# Fitting a minibinder to an Hpt domain

The binder covers a mostly helical face of an Hpt domain-containing protein from Candidatus Kryptonium thompsoni, where an oily patch of phenylalanine and leucine is bordered by charged and polar side chains. All structures and binding effects described here are computed, and none is measured.

Target sequence: MGDIPADEWKKLIKFFIDTAEEKVNQMKKALETKDLKVIQLYAHQLKGSGEAFGFQEITEISELIEQKCILDSCSDDELCKMIQKLSDTIEKFKSRYIN

Starting binder, 84 residues: SLLESFDEDESPDELLEEFIRLLDRAAKQIKFKDVDNVKDFFSVFGDIMGKLKPDVDPELYERQSERFEEILEDTIEAVEERNQ

The two are predicted to dock like this:
């Protein structure tokens, strides 16, 4: 993708993954107090960033979480499972890009 | 965490400078869909600025923060022109 050397691209992805992990942890905390607005905000941000990097799986899961929060249309258990799936996906990307 | 992810010891000052350079290059290479997409991208990376602030020389931090905002504004402008 473009002219960025592979090793520099990997560093940028490391920055992204570090922040994404923190945002997912904050989503988990926000679910404990049922703060859907915080979950929605961070899901929106991860969706946009996933789109920018072309990380399809992160983008798709984040979009689903955001939509469920907007509609207030799933149980806490369902939302917890989706947030955990996003967490697992980020961990998969971490192992691919940060060895 | 962030500093632990790198293989070599870098000072916080050096890490911030490298981060801004990488962000600038990435912002010029990524084909953002719209301004909302740009803002989401920069919101995620803006958290890095906050994490580094306590450990970085204050004058350097201020200059790099100005560069961050300039890159953001330039990126928004480029997307707006492309979408016209």
């Amino acid at each position: 993708m473009g002219d960025i050397p592979a090793d520099e691209w990997k560093k940028l992805i490391k920055f992204f993954i570090d922040t994404a992990e923190e945002k997912v942890n904050q989503m988990k905390k926000a679910l404990e107090t049922k703060d859907l607005k915080v979950i929605q905000l961070y899901a929106h941000q991860l969706k946009g960033s996933g789109e920018a990097f072309g990380f399809q799986e992160i983008t798709e899961i984040s979009e689903l979480i955001e939509q469920k929060c907007i509609l207030d249309s799933c149980s806490d258990d369902e939302l917890c499972k989706m947030i955990q799936k996003l967490s697992d996906t980020i961990e998969k990307f971490k192992s691919r890009y940060i060895n | 965490s962030l500093l632990e992810s790198f293989d070599e010891d870098e000072s916080p000052d050096e890490l911030l400078e490298e981060f801004i350079r990488l962000l600038d290059r990435a912002a010029k290479q990524i084909k953002f869909k719209d301004v909302d997409n740009v803002k989401d991208f920069f919101s995620v990376f803006g958290d890095i600025m906050g994490k580094l602030k306590p450990d970085v020389d204050p004058e350097l931090y201020e200059r790099q923060s100005e560069r961050f905002e300039e890159i953001l504004e330039d990126t928004i402008e480029a997307v707006e022109e492309r979408n016209q």

The binder meets this surface with its first two helices and nearby loops. Each step makes one or more substitutions in the parent sequence, meaning the best binder so far, and is compared with that parent.

1. Does Q29N leave the target bound more firmly than the parent sequence does? No, about as firmly, by prediction. Gln29, in the binder's first helix, touches the target's Gly2, Asp3 and Ile4 and hydrogen-bonds to the Asp3 backbone. The shorter Asn reaches only Ile4, which suggests that the bond contributes little. Gln stays.

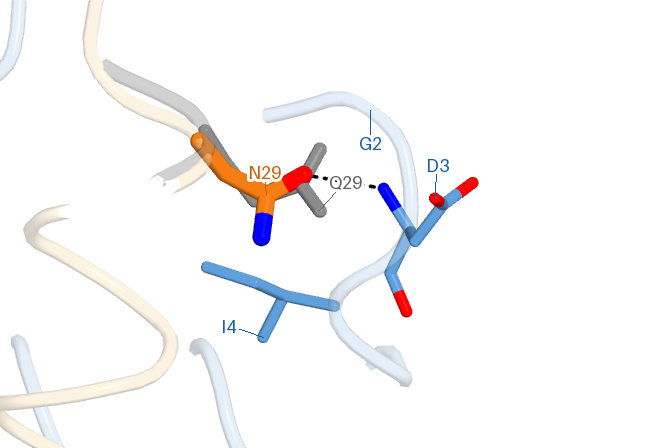
Q29N beside the target's Gly2, Asp3 and Ile4, with the old side chain gray, the new one orange and target residues blue. Only one of the repeated predictions is pictured each time, with dashes for its possible hydrogen bonds; the discussion ignores those that don't recur across predictions.

2. Is V44A bad news for binding? Yes, predicted binding suffers. Val44, in the binder's second helix, nestles against the target's Phe16, Thr19, Lys23 and Gln45. Ala merely grazes the surface and no longer reaches Phe16, probably leaving a gap that Val fills. Val is kept.

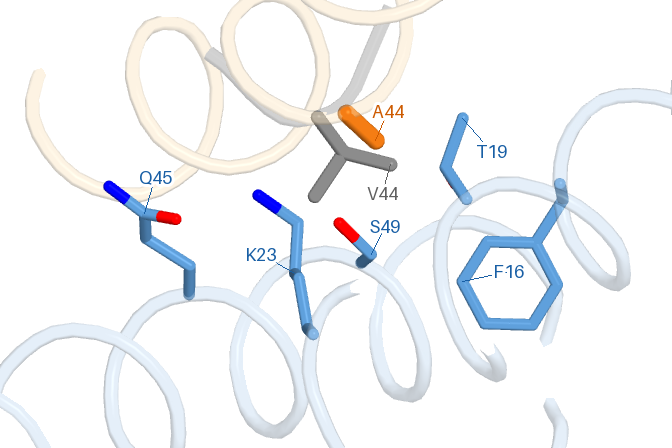
V44A among the target's Phe16, Thr19, Lys23, Gln45 and Ser49.

3. Is F6N/L22D/R25S likely to harm binding? Yes, it is predicted to be harmful, and is dropped. In the binder's opening loop, Asn6 gives up the contact Phe made with the target's Phe15. In the first helix, Asp22 puts a charge against the target's oily Leu12, and Ser25 loses the salt bridge to the target's Glu8. Any of these could be responsible.

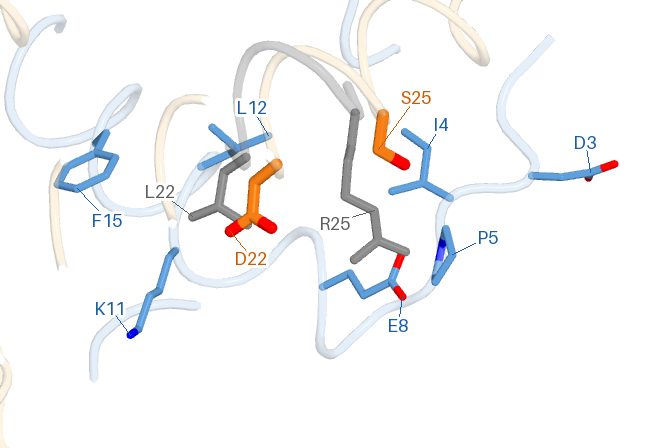
L22D and R25S near the target's Ile4, Glu8, Lys11, Leu12 and Phe15.

4. Is binding lower or higher after F19L? Higher, the prediction says. Both Phe and Leu at this first-helix position rest against the target's Phe15. With Leu, the binder's Leu22 also reaches that ring, although its Leu15 loses touch. The smaller side chain may let the helix settle more comfortably. F19L enters the parent sequence.

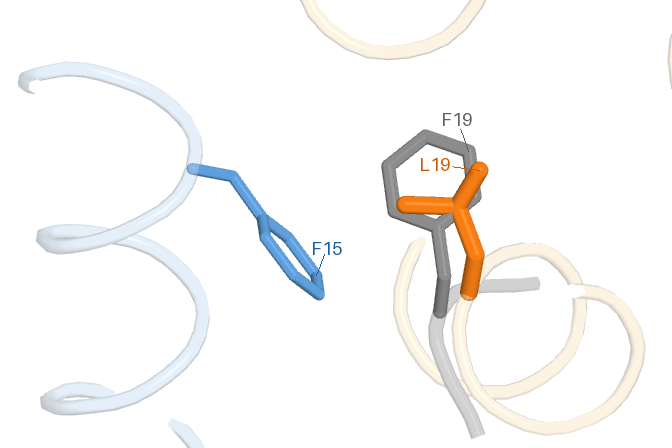
F19L next to the target's Phe15.

5. How does F45M stack up against the parent sequence? Behind it in predicted binding. From the binder's second helix, Phe45 lies against the target's Leu12 and Phe15, whereas Met contacts the target's Phe16 and Phe53. Both are hydrophobic, so the patch seems to prefer a broad, rigid ring to a flexible chain. Phe remains.

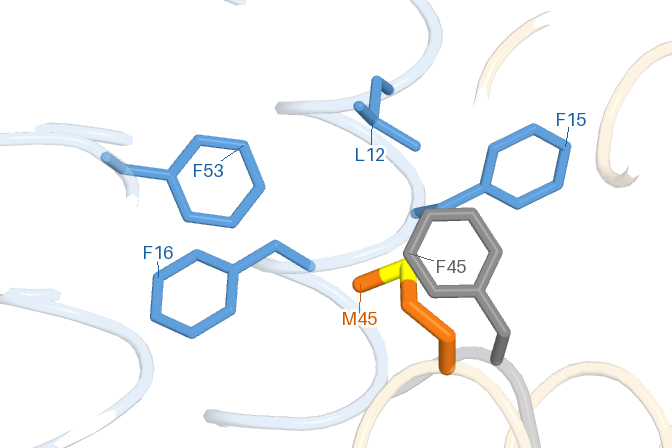
F45M with the target's Leu12, Phe15, Phe16 and Phe53.

6. Does L3M/E18H/L19I favour or disfavour binding? It strongly disfavours binding in the model, and is discarded. In the binder's first helix, His18 trades a salt bridge with the target's Lys11 for a hydrogen bond to its Glu8, while Ile19 still touches the target's Phe15. Loop position 3 has no lasting contact either way. The lost charge pair is a plausible cause, but it is not tested alone.

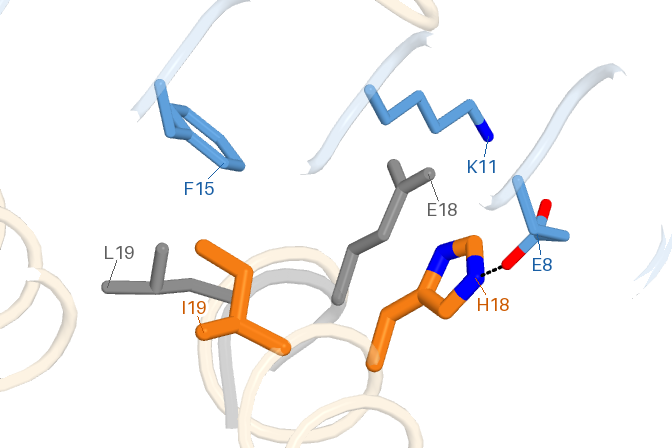
E18H and L19I facing the target's Glu8, Lys11 and Phe15.

7. Would S43N give a firmer hold on the target? No, the expected hold is about the same. Ser43, in the binder's second helix, hydrogen-bonds to the target's Lys23, and Asn does likewise. Either small polar group apparently serves, and the parent sequence keeps Ser.

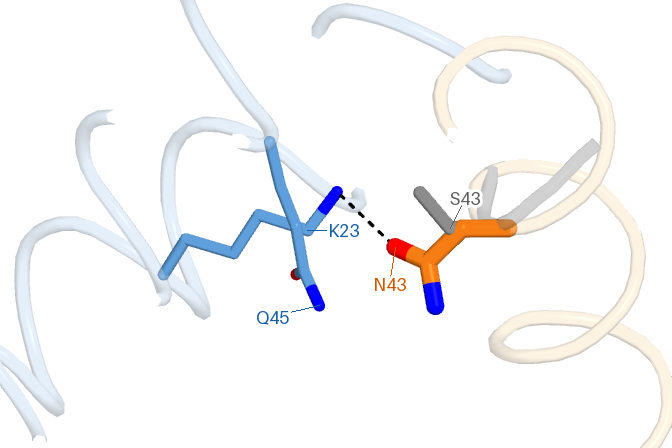
S43N near the target's Lys23 and Gln45.

8. Does S1N/V44Q/K51N spell trouble for binding? Yes, predicted binding falls sharply, and the variant is set aside. In the parent, the binder's Ser1 skims the target's Asp18, its Lys51 forms a salt bridge there, and its Val44 meets the target's Phe15 and Phe16. The variant cannot be placed reliably, so its contacts are unknown. A polar Gln among aromatic rings is one suspect, and the removal of Lys51's charge is another.

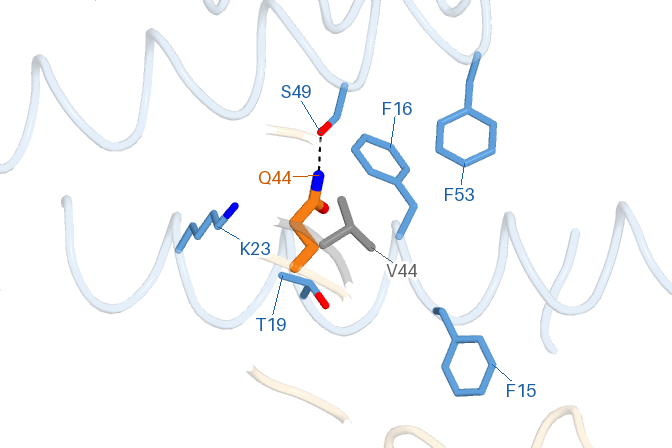
V44Q with the target's Phe15, Phe16, Thr19, Lys23, Ser49 and Phe53.

9. Should we expect A26S to hurt binding? Yes, the computed loss is large. Ala26, in the binder's first helix, sits against the target's Leu12, and so does Ser. The contacts change too little to explain the drop. A hydroxyl may be costly to bury against leucine, and Ser also favours helices less than Ala does. Ala stays.

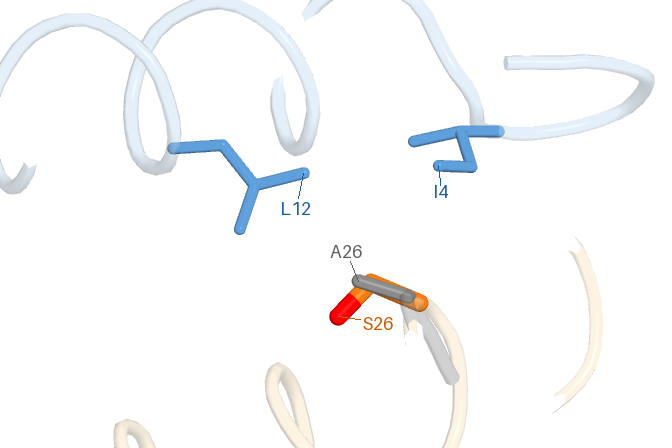
A26S beside the target's Ile4 and Leu12.

10. Does binding go down or up with R25K? Up, according to the prediction. Lys keeps this first-helix position's salt bridge to the target's Glu8 while shedding Arg's contact with the target's Pro5. The binder's Arg21 now pairs with Glu8 too, and its Leu22 gains the target's Leu12. The slimmer cation may give its neighbours room. R25K joins F19L in the parent sequence.

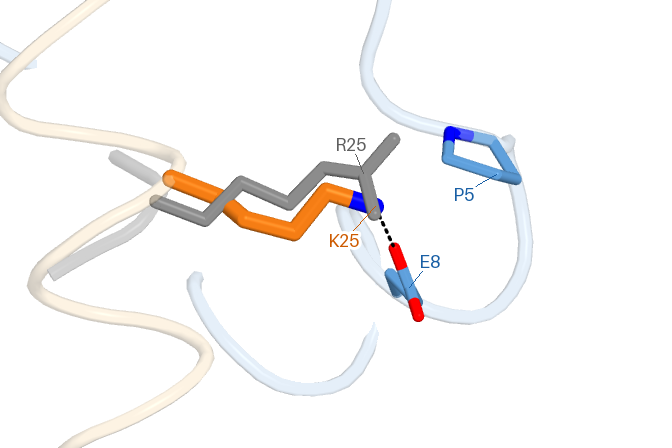
R25K by the target's Pro5 and Glu8.

11. Where does D40N stand relative to the parent sequence? Behind it on modelled binding, so Asp is retained. Like Asp, Asn at this second-helix position hydrogen-bonds to the target's His44 and touches its Gln45 and Gly48. These local contacts do not explain the loss, though a charged carboxylate may be the better partner for histidine.

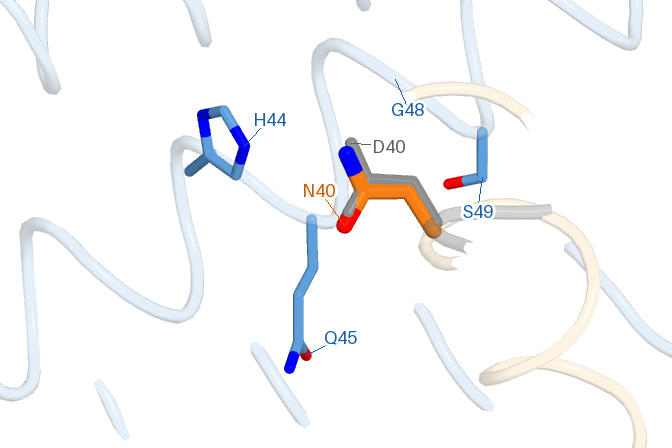
D40N with the target's His44, Gln45, Gly48 and Ser49.

12. Does S5F/N37V/D40N work for or against binding? Neither, as predicted binding is about level and the parent stands. The binder's new loop residue Phe5 reaches the target's Lys14 and Phe15. In the second helix, Val37 swaps a hydrogen bond to the target's Gly48 backbone for contact with its Ala52, and Asn40 loses the bond to the target's His44. Since D40N alone is unfavourable, the other two together appear to compensate.

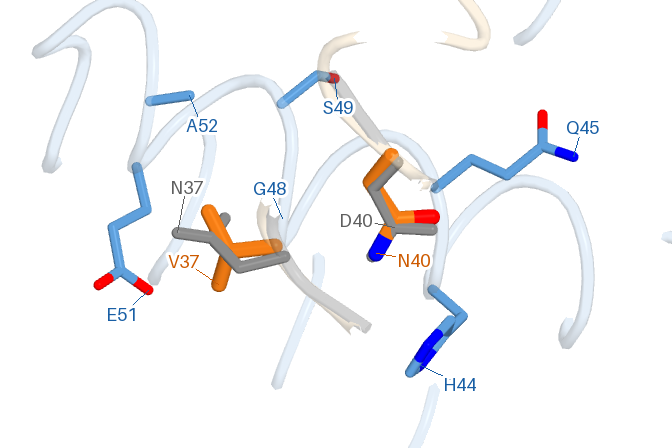
D40N and N37V near the target's His44, Gln45, Gly48, Glu51 and Ala52.

13. Is the target held more tightly with N83L? No, about as tightly in the prediction. Position 83 lies at the end of the binder's third helix, where neither Asn nor Leu makes steady contact with the target. The added hydrophobic group has no evident partner, and it is not adopted.

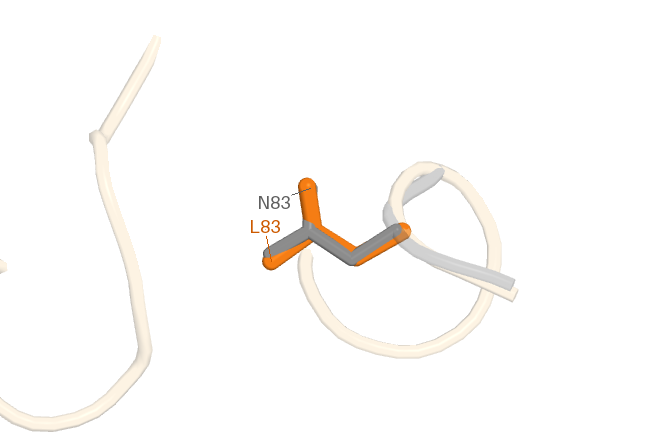
N83L, with no target residue close enough to be drawn.

14. Is F6Y/D40F/K51Q bad for binding? Yes, it is predicted to be much worse, and is rejected. In the binder's loop, Tyr6 keeps the target's Phe15 but loses its Lys11 and Lys14. In the second helix, Phe40 cannot make Asp's hydrogen bond to the target's His44, and Gln51 forfeits salt bridges to the target's Asp18 and Glu22. Losing these polar partnerships probably matters, though their shares cannot be separated.

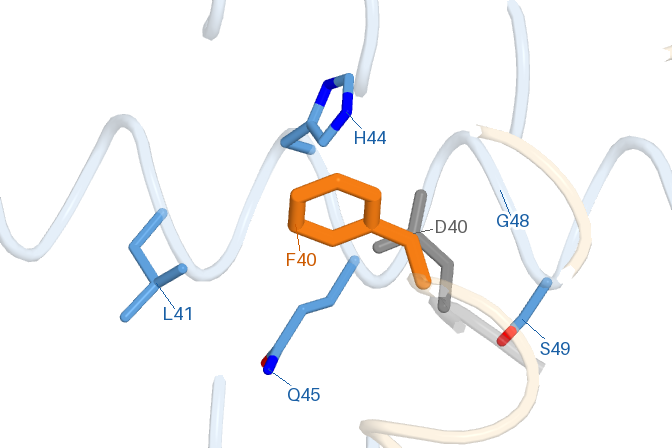
D40F beside the target's Leu41, His44, Gln45, Gly48 and Ser49.

15. Is S43N likely to do harm now that the parent sequence carries Lys25? No, it is again predicted to be neutral. The binder's Asn43 preserves the hydrogen bond that Ser makes to the target's Lys23, supporting the idea that the two are interchangeable here. Ser remains.

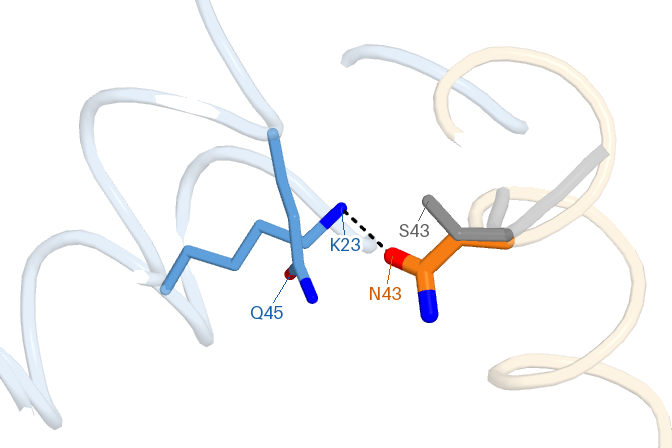
S43N alongside the target's Lys23 and Gln45.

16. Is binding weaker or stronger after F45V? Far weaker, as modelled. The binder's Phe45 reaches the target's Leu12, while Val makes no consistent contact at all. Taken with the Met result, this suggests that being hydrophobic is not enough and that the position needs the ring's reach and bulk. Phe is kept.

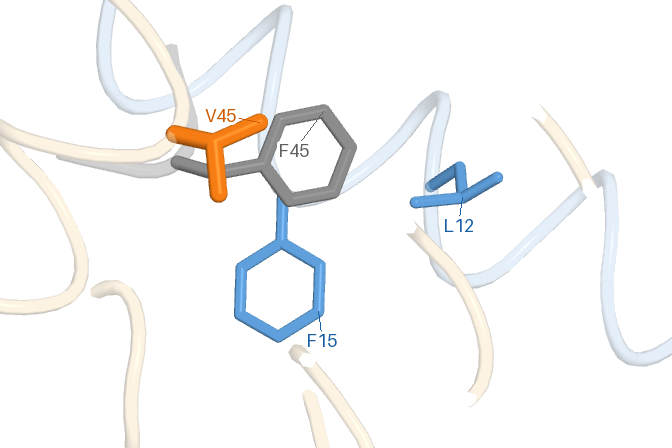
F45V opposite the target's Leu12 and Phe15.

17. How does Q29E compare with the parent sequence? Roughly level in predicted binding. The binder's Glu29 still touches the target's Ile4, but loses the backbone hydrogen bond to its Asp3 and brings a negative charge close to that acid. As with Asn, the change costs little, perhaps because the target's N-terminal loop can adjust. Gln stays.

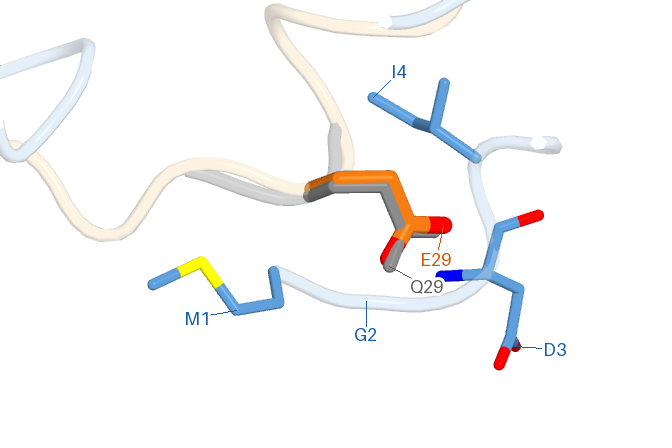
Q29E by the target's Met1, Gly2, Asp3 and Ile4.

18. Does I30Y/N37H/S43A help or hinder binding? It greatly hinders predicted binding, and is not kept. Tyr30, in the loop after the binder's first helix, touches the target's Met1 and Ala52 as Ile does. The binder's His37 hydrogen-bonds to the target's backbone at Ala52 instead of Gly48, and its Ala43 loses the bond to the target's Lys23. Two new rings may crowd Ala52, but no single cause is established.

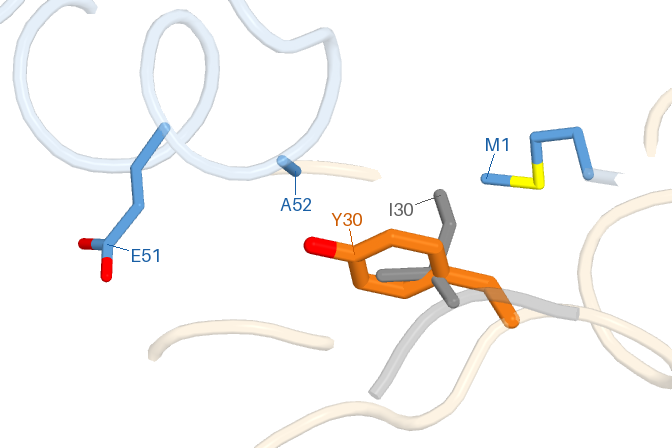
I30Y near the target's Met1, Glu51 and Ala52.

19. Does E4S/S5F/N37V make for a firmer grip than the parent's? Yes, the predicted grip is firmer, and all three are carried forward. The binder's loop positions 4 and 5 have no stable target contact before or after. Its Val37 gives up the backbone hydrogen bond and only brushes the target's Gly48, Glu51 and Ala52. As in step 12, the binder's Val44 and Phe45 both gain the target's Phe53, hinting at better seating of the second helix, though no one substitution can claim the credit.

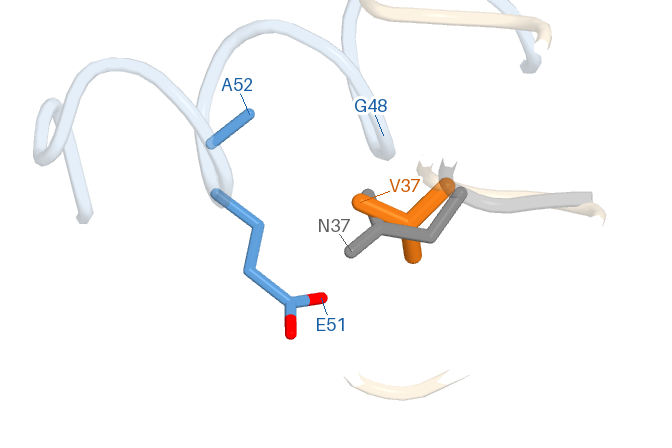
N37V beside the target's Gly48, Glu51 and Ala52.

The best design overall is the one from step 19, carrying E4S/S5F/F19L/R25K/N37V. Its interface is modelled with confidence, and its predicted binding is far better than that of the starting binder.

Final binder: SLLSFFDEDESPDELLEELIRLLDKAAKQIKFKDVDVVKDFFSVFGDIMGKLKPDVDPELYERQSERFEEILEDTIEAVEERNQ

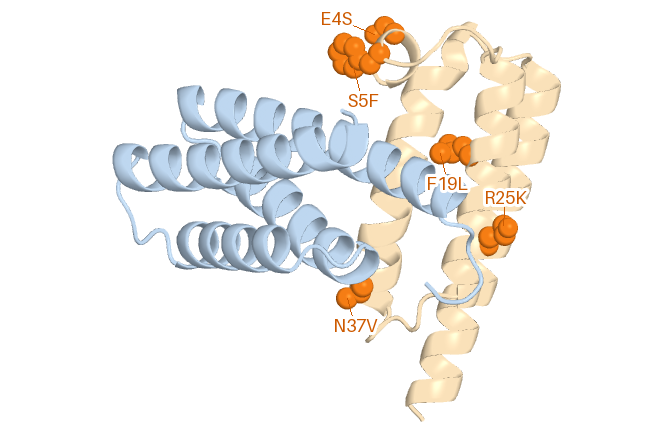
The final complex, with the target pale blue, the binder pale orange and side chains that differ from the start shown as orange spheres.

What does this target want from a binder? The predictions favour a well-fitted hydrophobic centre over the target's Leu12, Phe15, Phe16 and Phe53. On the binder, that means the ring of Phe45, the compact branch of Val44, a small nonpolar Ala26 and Leu in preference to Phe at position 19, with Leu22, Phe41 and Ile48 completing the surface.

Around that centre, the predictions favour complementary polar groups. The binder's Lys25 and Arg21 pair with the target's Glu8, its Glu18 with the target's Lys11, and its Asp47 with the target's Lys23. Its Asp40, facing the target's His44, does better than Asn. Binder positions 29, 43 and 83 tolerate the single substitutions tried, without a clear gain.

The changes to avoid, on these predictions, are shrinking the binder's Val44, replacing Phe45 with Met or Val, putting a hydroxyl at position 26 and neutralising Asp40. Removing the binder's salt bridges or adding rings near the target's Ala52 also looks risky, although that evidence comes only from combined substitutions.